# Binding an exposed strand of TsaE

How does a small protein hold on to a strand and the loops around it? Backbone groups need hydrogen-bond partners, nonpolar side chains need cover, and charged groups need compensation for any water they give up. This site on TsaE, a tRNA threonylcarbamoyladenosine biosynthesis protein from Alphaproteobacteria, poses all three problems. Every structure and binding effect here is predicted by computer, not measured.

The target sequence: MLVRSIEQLKKVSIRLAEKLRPNDTIFLEGEIGSGKTTLCRYLINHLQKKNKLPITNVPSPTFNIVYEYFLKNTKVMHYDLYRINNVNELKNLDLPNDNKKEIKIIEWPNLLKKKFNNKIEIKIKFGKKTTERVVNIKGHGKLKEFNINEI

The starting 72-residue minibinder: MVPPVAMKVLPPTERARRELERFLERLVREHPDARVRVRERNGSVIYTIRVPAASEAEDEAVRFLEELDRDQ

Co-folded model of the target and the binder:
């Protein structure tokens, strides 16, 4: 789908947040500056707001850092695996896992491509205009009927 | 009660680990609400930092971790 503005990206992020349930996973790919962290920030901040919690910083999880956001009955885990080269490094992050109280947002999920049955795969590409993005979204498992075009 | 934000950090070098430990000692001293947990797994050391959401401790930790990442 074509996203023409940051405001449209925010709407996409909110729609994703409303669909996610504990034990769901987002796989997120896109070039640097494409809007991955912006999508994550809107999504996580919406979940915080929905749970009547303070809005926090949502930094990019670069440099072997995992950010955890505690909601009332669930936890959002935010990973960036760009620098992860092997399965042993994934084990140090406790990935993969089947934690029923977690929502996982995983940037650059290459080593986990066939893991997690209930997931949404998101690919963000630059469009023709500098404010535009092409966002491809595909659901799997319980999420395979997900349709973002019904905004 | 404000729920925390947590950060799991796996420093890639001994220098980064030492810098992180010095920062964490200061963070806990200056922010009684901050909690730090250290675990060793498979020859790696994993630091878990828990701070109150939307707090000065959160801002300081995020800022430090961004600087630490930039120095690598």
């Amino acid at each position: 789908m074509l996203v023409r503005s940051i405001e449209q990206l925010k709407k996409v992020s909110i729609r994703l947040a409303e669909k996610l349930r504990p034990n769901d996973t987002i796989f997120l790919e896109g070039e640097i500056g494409s809007g991955k962290t912006t999508l994550c920030r809107y999504l996580i901040n919406h979940l915080q707001k929905k749970n009547k919690l303070p809005i926090t910083n949502v930094p990019s999880p670069t440099f072997n850092i995992v950010y955890e956001y505690f909601l009332k009955n669930t936890k959002v885990m935010h990973y960036d695996l760009y620098r992860i080269n092997n399965v042993n490094e994934l084990k140090n992050l406790d990935l993969p896992n089947d934690n029923k109280k977690e929502i996982k947002i995983i940037e650059w999920p290459n080593l986990l491509k066939k893991k997690f049955n209930n997931k949404i795969e998101i690919k963000i590409k630059f469009g023709k205009k500098t404010t535009e993005r092409v966002v491809n979204i595909k659901g799997h498992g319980k999420l395979k009927e997900f349709n973002i075009n019904e905004i | 009660m404000v729920p925390p934000v947590a950060m799991k950090v796996l420093p890639p070098t001994e220098r980064a680990r030492r810098e992180l430990e010095r920062f964490l000692e200061r963070l806990v001293r200056e922010h009684p609400d901050a909690r730090v947990r250290v675990r060793e797994r498979n020859g790696s050391v994993i630091y878990t930092i828990r701070v109150p959401a939307a707090s000065e401790a959160e801002d300081e930790a995020v800022r430090f971790l961004e600087e630490l990442d930039r120095d690598q």

The binder's first strand pairs with the target backbone from Asn64 to Glu68. Its second helix lies against target Asn57, Pro59 and Phe63, while its other strands reach Asn92 and Asp94. Each step makes replacements in the working design, the best one so far.

## Around the paired strands

What happens if we change Val62 to Tyr in the binder's second helix? Predicted affinity is lower. The ring keeps valine's contact with target Pro59 and adds Asn57 and Tyr67, but binder Lys8 loses its salt bridge to target Asp94. Extra packing may come at a price elsewhere.

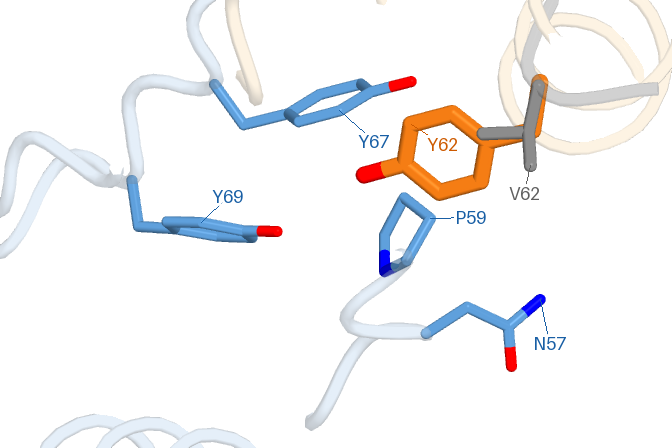
Val62 to Tyr, with the old side chain gray, the new one orange, and target Asn57, Pro59, Tyr67 and Tyr69 blue. Only one of the repeated predictions is pictured each time, with dashes for its possible hydrogen bonds; the text goes by what most predictions agree on, which may be fewer bonds.

What about Pro4 to Leu in the first strand, with Leu68 to Pro in the second helix? The modelled interface deteriorates sharply. The original residues rest on target Phe70 and Phe63, respectively, whereas the variant cannot be placed reliably. Proline may disrupt the helix, though either replacement could be responsible.

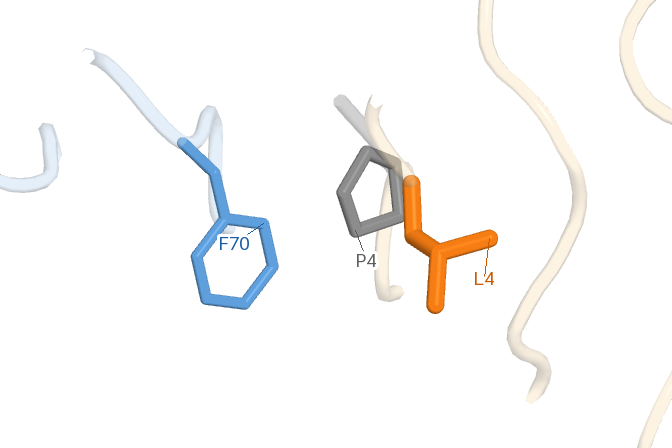
Pro4 to Leu beside target Phe70.

How do Ala6 to Thr and Ser44 to Ala, in the first and third strands, fare together? Predicted affinity is lower. Threonine preserves the backbone hydrogen bond to target Glu68 but leaves Phe70, and Ala44 lacks the hydroxyl that bonded to target Asn92. The bridge from binder Lys8 to Asp94 also goes, so several losses could contribute.

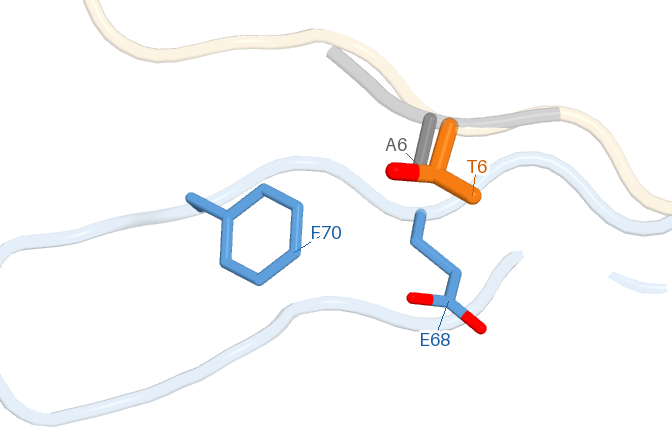
Ala6 to Thr beside target Glu68 and Phe70.

Suppose we change Ala16 to Arg in the first helix and Gln72 to Val at the binder's end? The modelled interface deteriorates. Valine still meets target Phe63, but arginine loses alanine's glancing contact with that ring and finds no lasting partner. Binder Lys8 again parts from target Asp94.

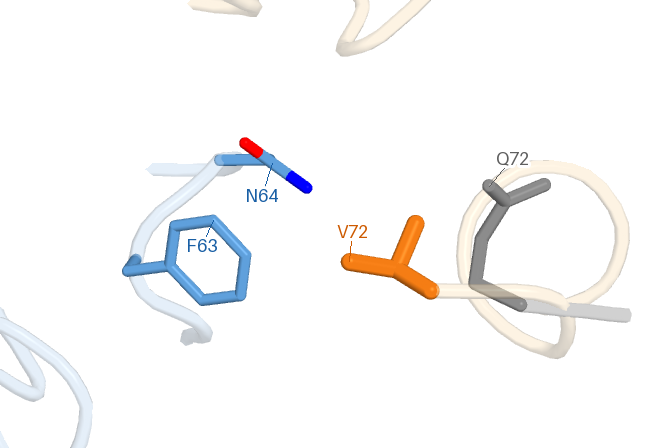
Gln72 to Val near target Phe63 and Asn64.

What does Arg41 to Ala do in the second strand? It lowers predicted affinity. Arginine forms a salt bridge with target Asp94, while alanine only grazes Asn92. Binder Lys8 also loses Asp94, and binder Glu58 loses its bond to the target Asn57 backbone. Positive charge near Asp94 appears useful.

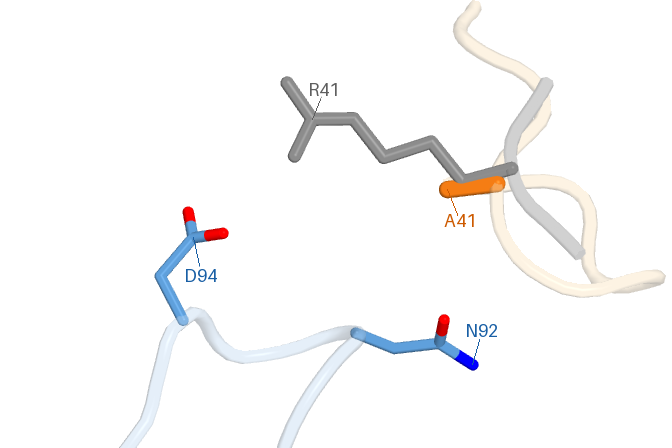
Arg41 to Ala near target Asn92 and Asp94.

## The target's long loop and neighbouring strand

And Glu58 to Tyr, in the second helix? Predicted affinity is much higher, and this becomes the working design. Tyrosine keeps the hydrogen bond to the target Asn57 backbone and trades glutamate's other bond to that residue for packing against Asn57 and Tyr67. A ring with a polar tip seems to suit this mixed surface, even though binder Val5 leaves target Thr56, and binder Asp59 and Asp69 lose hydrogen bonds to Asn57 and Thr62.

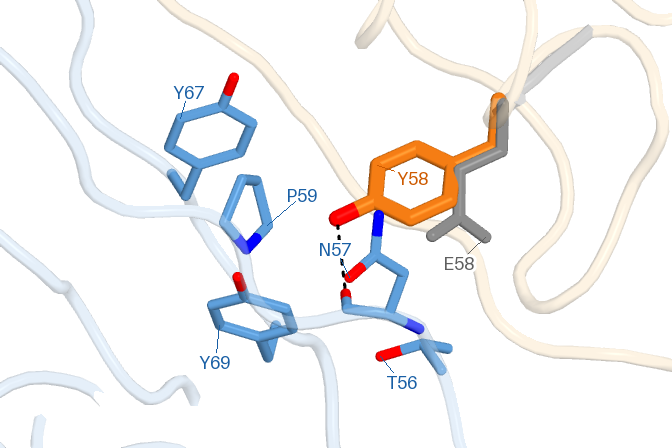
Glu58 to Tyr among target Asn57, Pro59, Tyr67 and Tyr69.

What follows from Arg39 to Gln in the second strand, with Ala54 to Tyr in a loop? The modelled interface deteriorates. Position 39 has no stable target partner either way. Alanine skims target Pro54, Ile55 and Thr56, tyrosine skims only Ile55, and binder Arg50 leaves target Phe70. The added bulk apparently finds nowhere to settle.

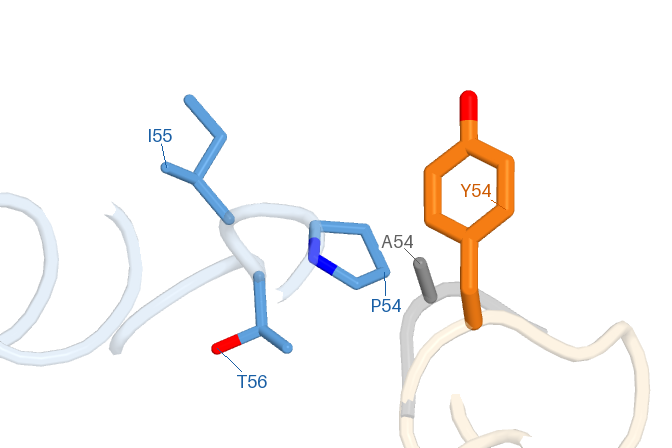
Ala54 to Tyr near target Pro54, Ile55 and Thr56.

How about Lys8 to Leu in the first strand, with Pro12 to Tyr in the following loop? Predicted affinity is far lower. Leucine keeps the backbone bond to target Val66 but cannot form lysine's salt bridge with Glu68. Position 12 shifts from target Asn64 to Phe63, and binder Arg41 loses target Asp94. Lost charge pairing and a looser loop are both plausible causes.

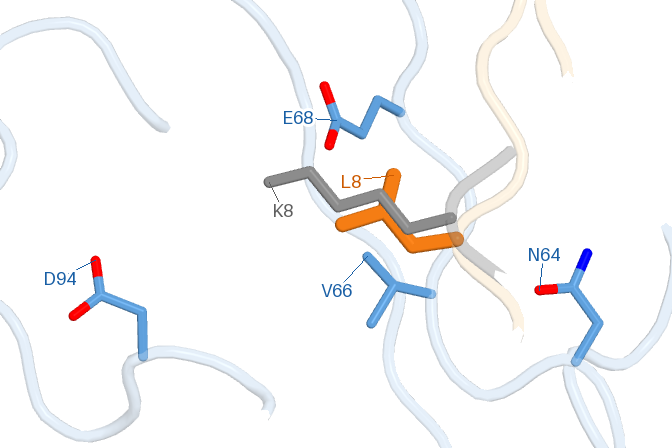
Lys8 to Leu near target Val66, Glu68 and Asp94.

Where do two loop replacements, Pro3 to Glu and Ala54 to Pro, take us? The modelled interface improves, and both join the working design. Glu3 retains the contact with target Leu53 and adds Phe70 and Lys72, while the new proline turns a light touch into packing against the target's own Pro54. Binder Leu10 leaves target Leu93, and binder Tyr58 leaves Tyr67. This step cannot divide the credit between the replacements.

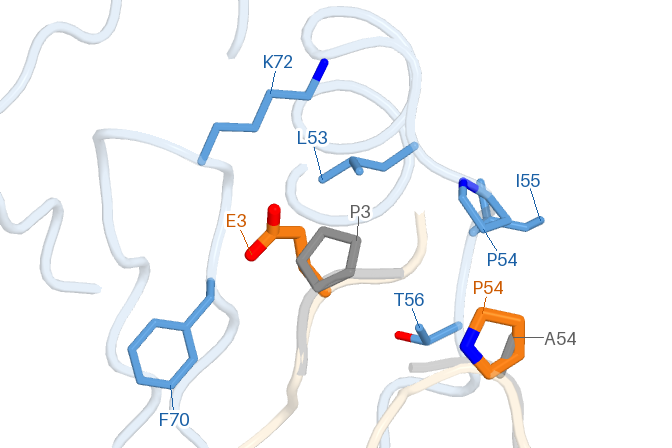
Pro3 to Glu and Ala54 to Pro, with target Leu53, Pro54, Phe70 and Lys72.

What does Ala6 to Ser do in the first strand? Predicted affinity is essentially unchanged, and alanine stays. Both residues lie against target Glu68 and bond to its backbone, so the hydroxyl seems to add little. A new contact between binder Ala53 and target Thr56 brings no clear gain.

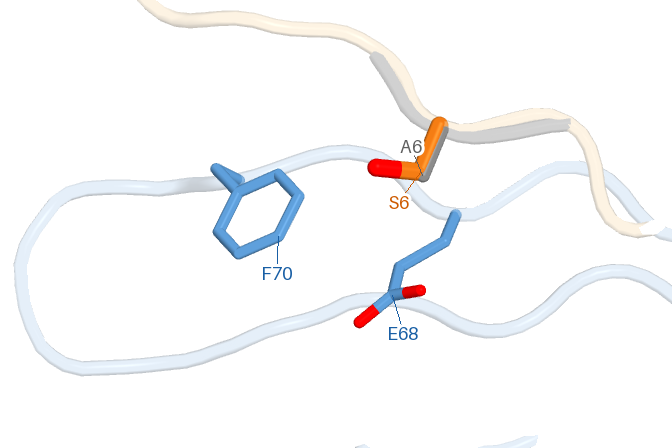
Ala6 to Ser beside target Glu68 and Phe70.

## The binder's first strand and flanking contacts

What if the only replacement is Pro12 to Ala, just beyond that strand? The modelled interface deteriorates greatly, leaving no dependable binding arrangement. Proline only brushes target Asn64, so contacts do not explain this. Its ring may hold the loop in a useful shape.

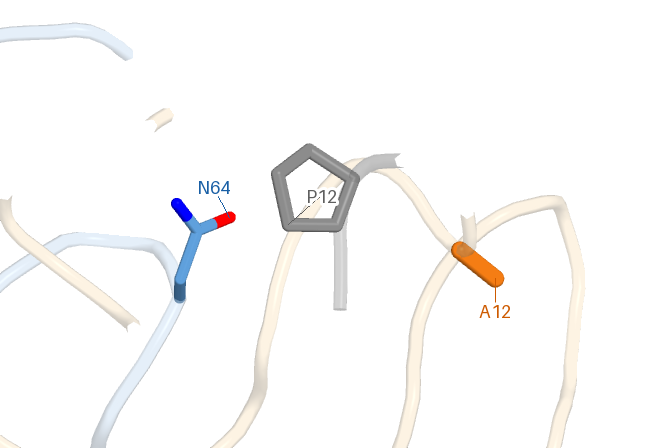
Pro12 to Ala, overlaid on the earlier pose near target Asn64.

How does the binder's opening loop respond to Glu3 to Arg? Predicted affinity is lower. Arginine keeps target Leu53 and bonds to the Leu71 backbone, but gives up Phe70 and Lys72. A positive charge may be less welcome near that lysine. Renewed contacts of binder Ala6 and Leu10 with target Phe70 and Leu93 do not make up the difference.

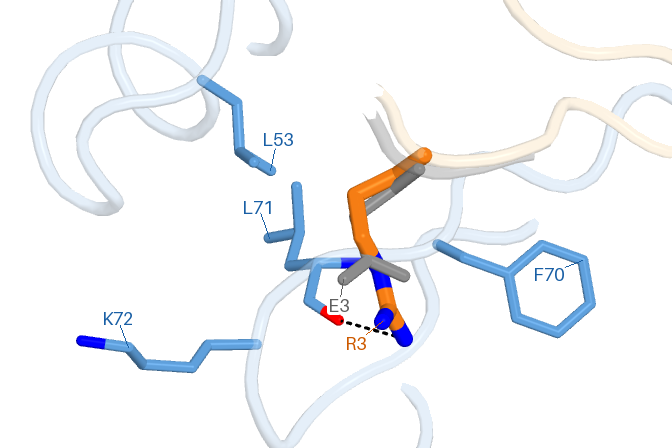
Glu3 to Arg among target Leu53, Phe70, Leu71 and Lys72.

And Glu3 to Asp, together with Met7 to Glu in the first strand? Predicted affinity is much lower, and the binder's placement becomes uncertain. Aspartate has less reach than the glutamate that spans target Leu53, Phe70 and Lys72, while Glu7 puts a charge where methionine covered target Tyr67. Either could do harm.

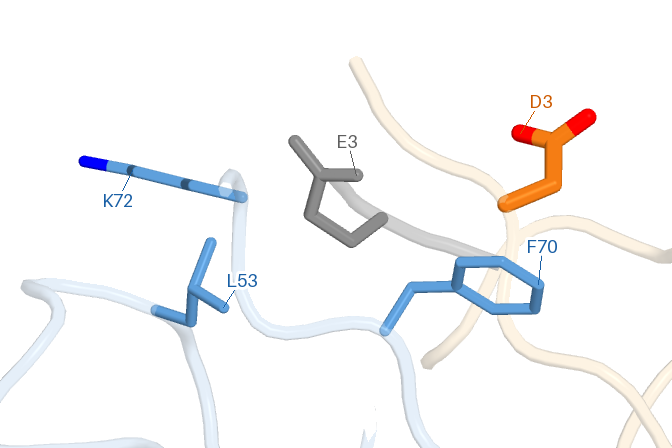
Glu3 to Asp, overlaid on the earlier pose beside target Leu53, Phe70 and Lys72.

What comes of Pro54 to Gly in the binder's loop? The modelled interface deteriorates markedly. Packing against target Pro54 gives way to a faint touch on Thr56, and binder Arg50 loses target Phe70. Glycine offers less surface and probably loosens the loop.

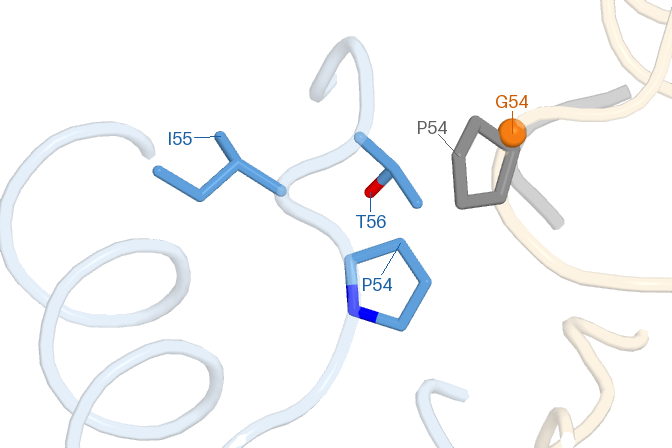
Binder Pro54 to Gly near target Pro54, Ile55 and Thr56.

Now what of Lys8 to Arg in the strand, with Tyr58 to Ile in the helix? This step leaves predicted affinity far lower. Arginine keeps its bonds to target Val66 and Glu68, but loses Asp94 and approaches the similarly charged Lys75. Isoleucine has no hydroxyl and loses target Asn57. Binder Glu3 also leaves target Lys72, although binder Val5, Ala6 and Leu10 gain packing. Both replacements remain suspects.

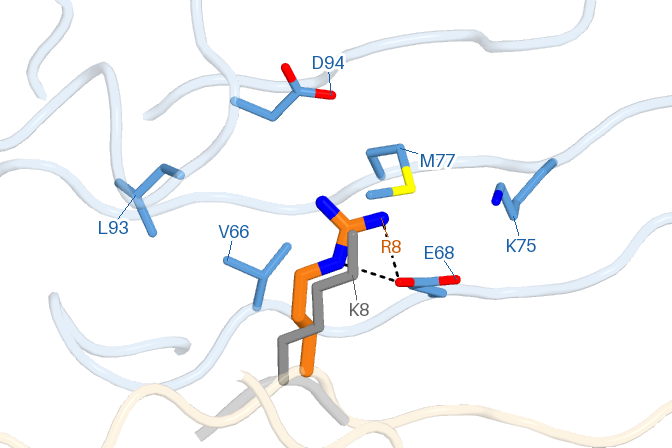
Lys8 to Arg among target Val66, Glu68, Lys75 and Asp94.

How does Val9 to Gly play out at the end of the first strand? The modelled interface deteriorates severely, and no convincing complex emerges. Valine sits against target Ile65 and favors strand geometry, so glycine plausibly costs both nonpolar contact and backbone order.

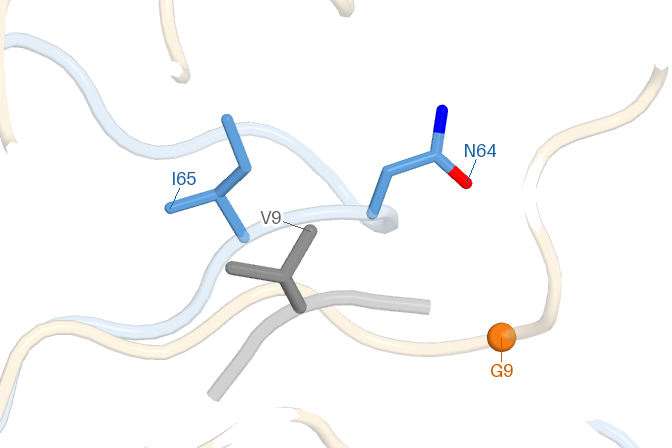
Val9 to Gly, overlaid on the earlier pose beside target Asn64 and Ile65.

Back in the opening loop, what about Glu3 to Phe? Predicted affinity is lower. The ring loses target Leu53 and Lys72 and scarcely reaches Phe70. Binder Pro4 also stops packing against Phe70, although binder Ala6 and Leu10 regain contacts. Glutamate's combination of reach and negative charge seems a better match.

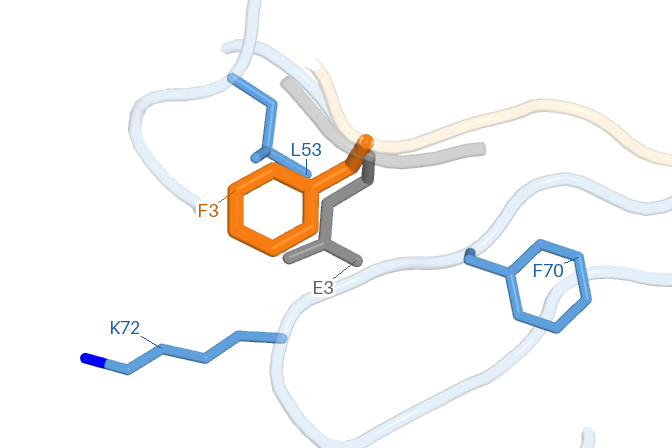
Glu3 to Phe near target Leu53, Phe70 and Lys72.

What happens with Tyr58 to Asp in the second helix? Predicted affinity is much lower, with no trustworthy placement of the binder. Tyrosine both covers target Asn57 and bonds to its backbone. Aspartate is probably too short to do the same, and like the original glutamate it lacks the ring's broad surface.

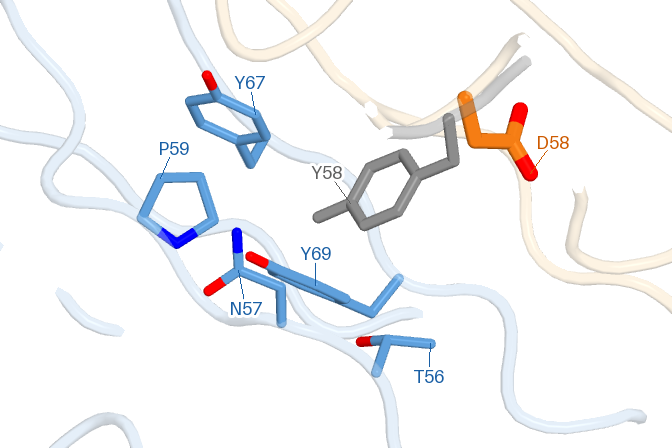
Tyr58 to Asp, overlaid on the earlier pose near target Asn57, Pro59 and Tyr67.

What about Leu10 to Arg just past the first strand, with Asp69 to Ala in the second helix? The modelled interface holds roughly level, and neither replacement is kept. Like leucine, arginine bonds through its backbone to target Asn64 and rests on Asn92. Alanine exchanges aspartate's packing against target Thr62 for light touches on Thr62 and Ile65. Both positions may be tolerant, unless their effects cancel.

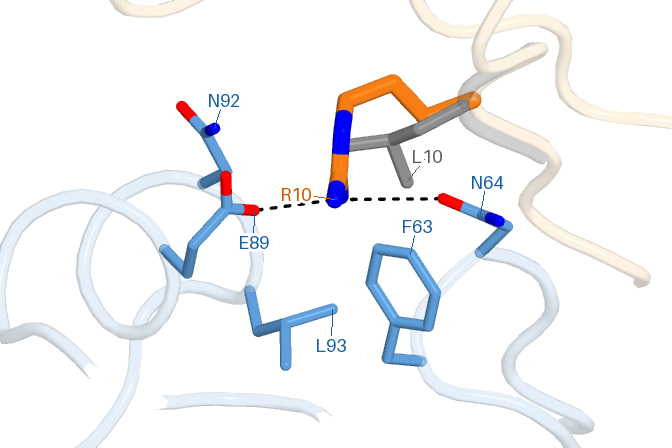
Leu10 to Arg near target Asn64, Glu89, Asn92 and Leu93.

## The whole interface

The best design carries Pro3 to Glu, Ala54 to Pro and Glu58 to Tyr. Its predicted affinity is much higher than at the start, and its interface is modelled with confidence.

Its sequence: MVEPVAMKVLPPTERARRELERFLERLVREHPDARVRVRERNGSVIYTIRVPAPSEAYDEAVRFLEELDRDQ

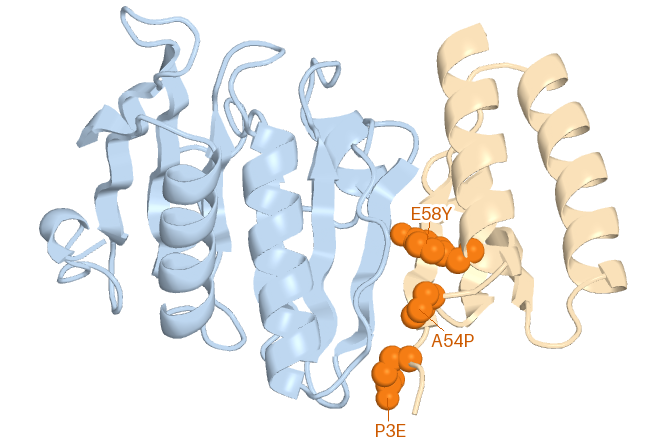
The final complex, with the target pale blue, the binder pale orange and the side chains that differ from the start as orange spheres.

So what does TsaE want from a binder? The predictions favor a paired strand, with binder positions 4, 6, 8 and 10 bonding to the backbones of target Phe70, Glu68, Val66 and Asn64. Between them, nonpolar Val5, Met7 and Val9 cover target Tyr69, Tyr67 and Ile65. Positive binder Lys8 and Arg41 answer the acidic patch of target Glu68 and Asp94, while polar Asn42 and Ser44 bond to target Asn92.

Around this core, the predictions favor tyrosine at binder position 58 against target Asn57, proline at 54 against target Pro54, and glutamate at 3 near target Lys72, along with keeping binder Pro12. They argue against glycine at 9 or 54, an acid at 58, arginine or phenylalanine at 3, tyrosine at 62, and removing the charged side chain at 41.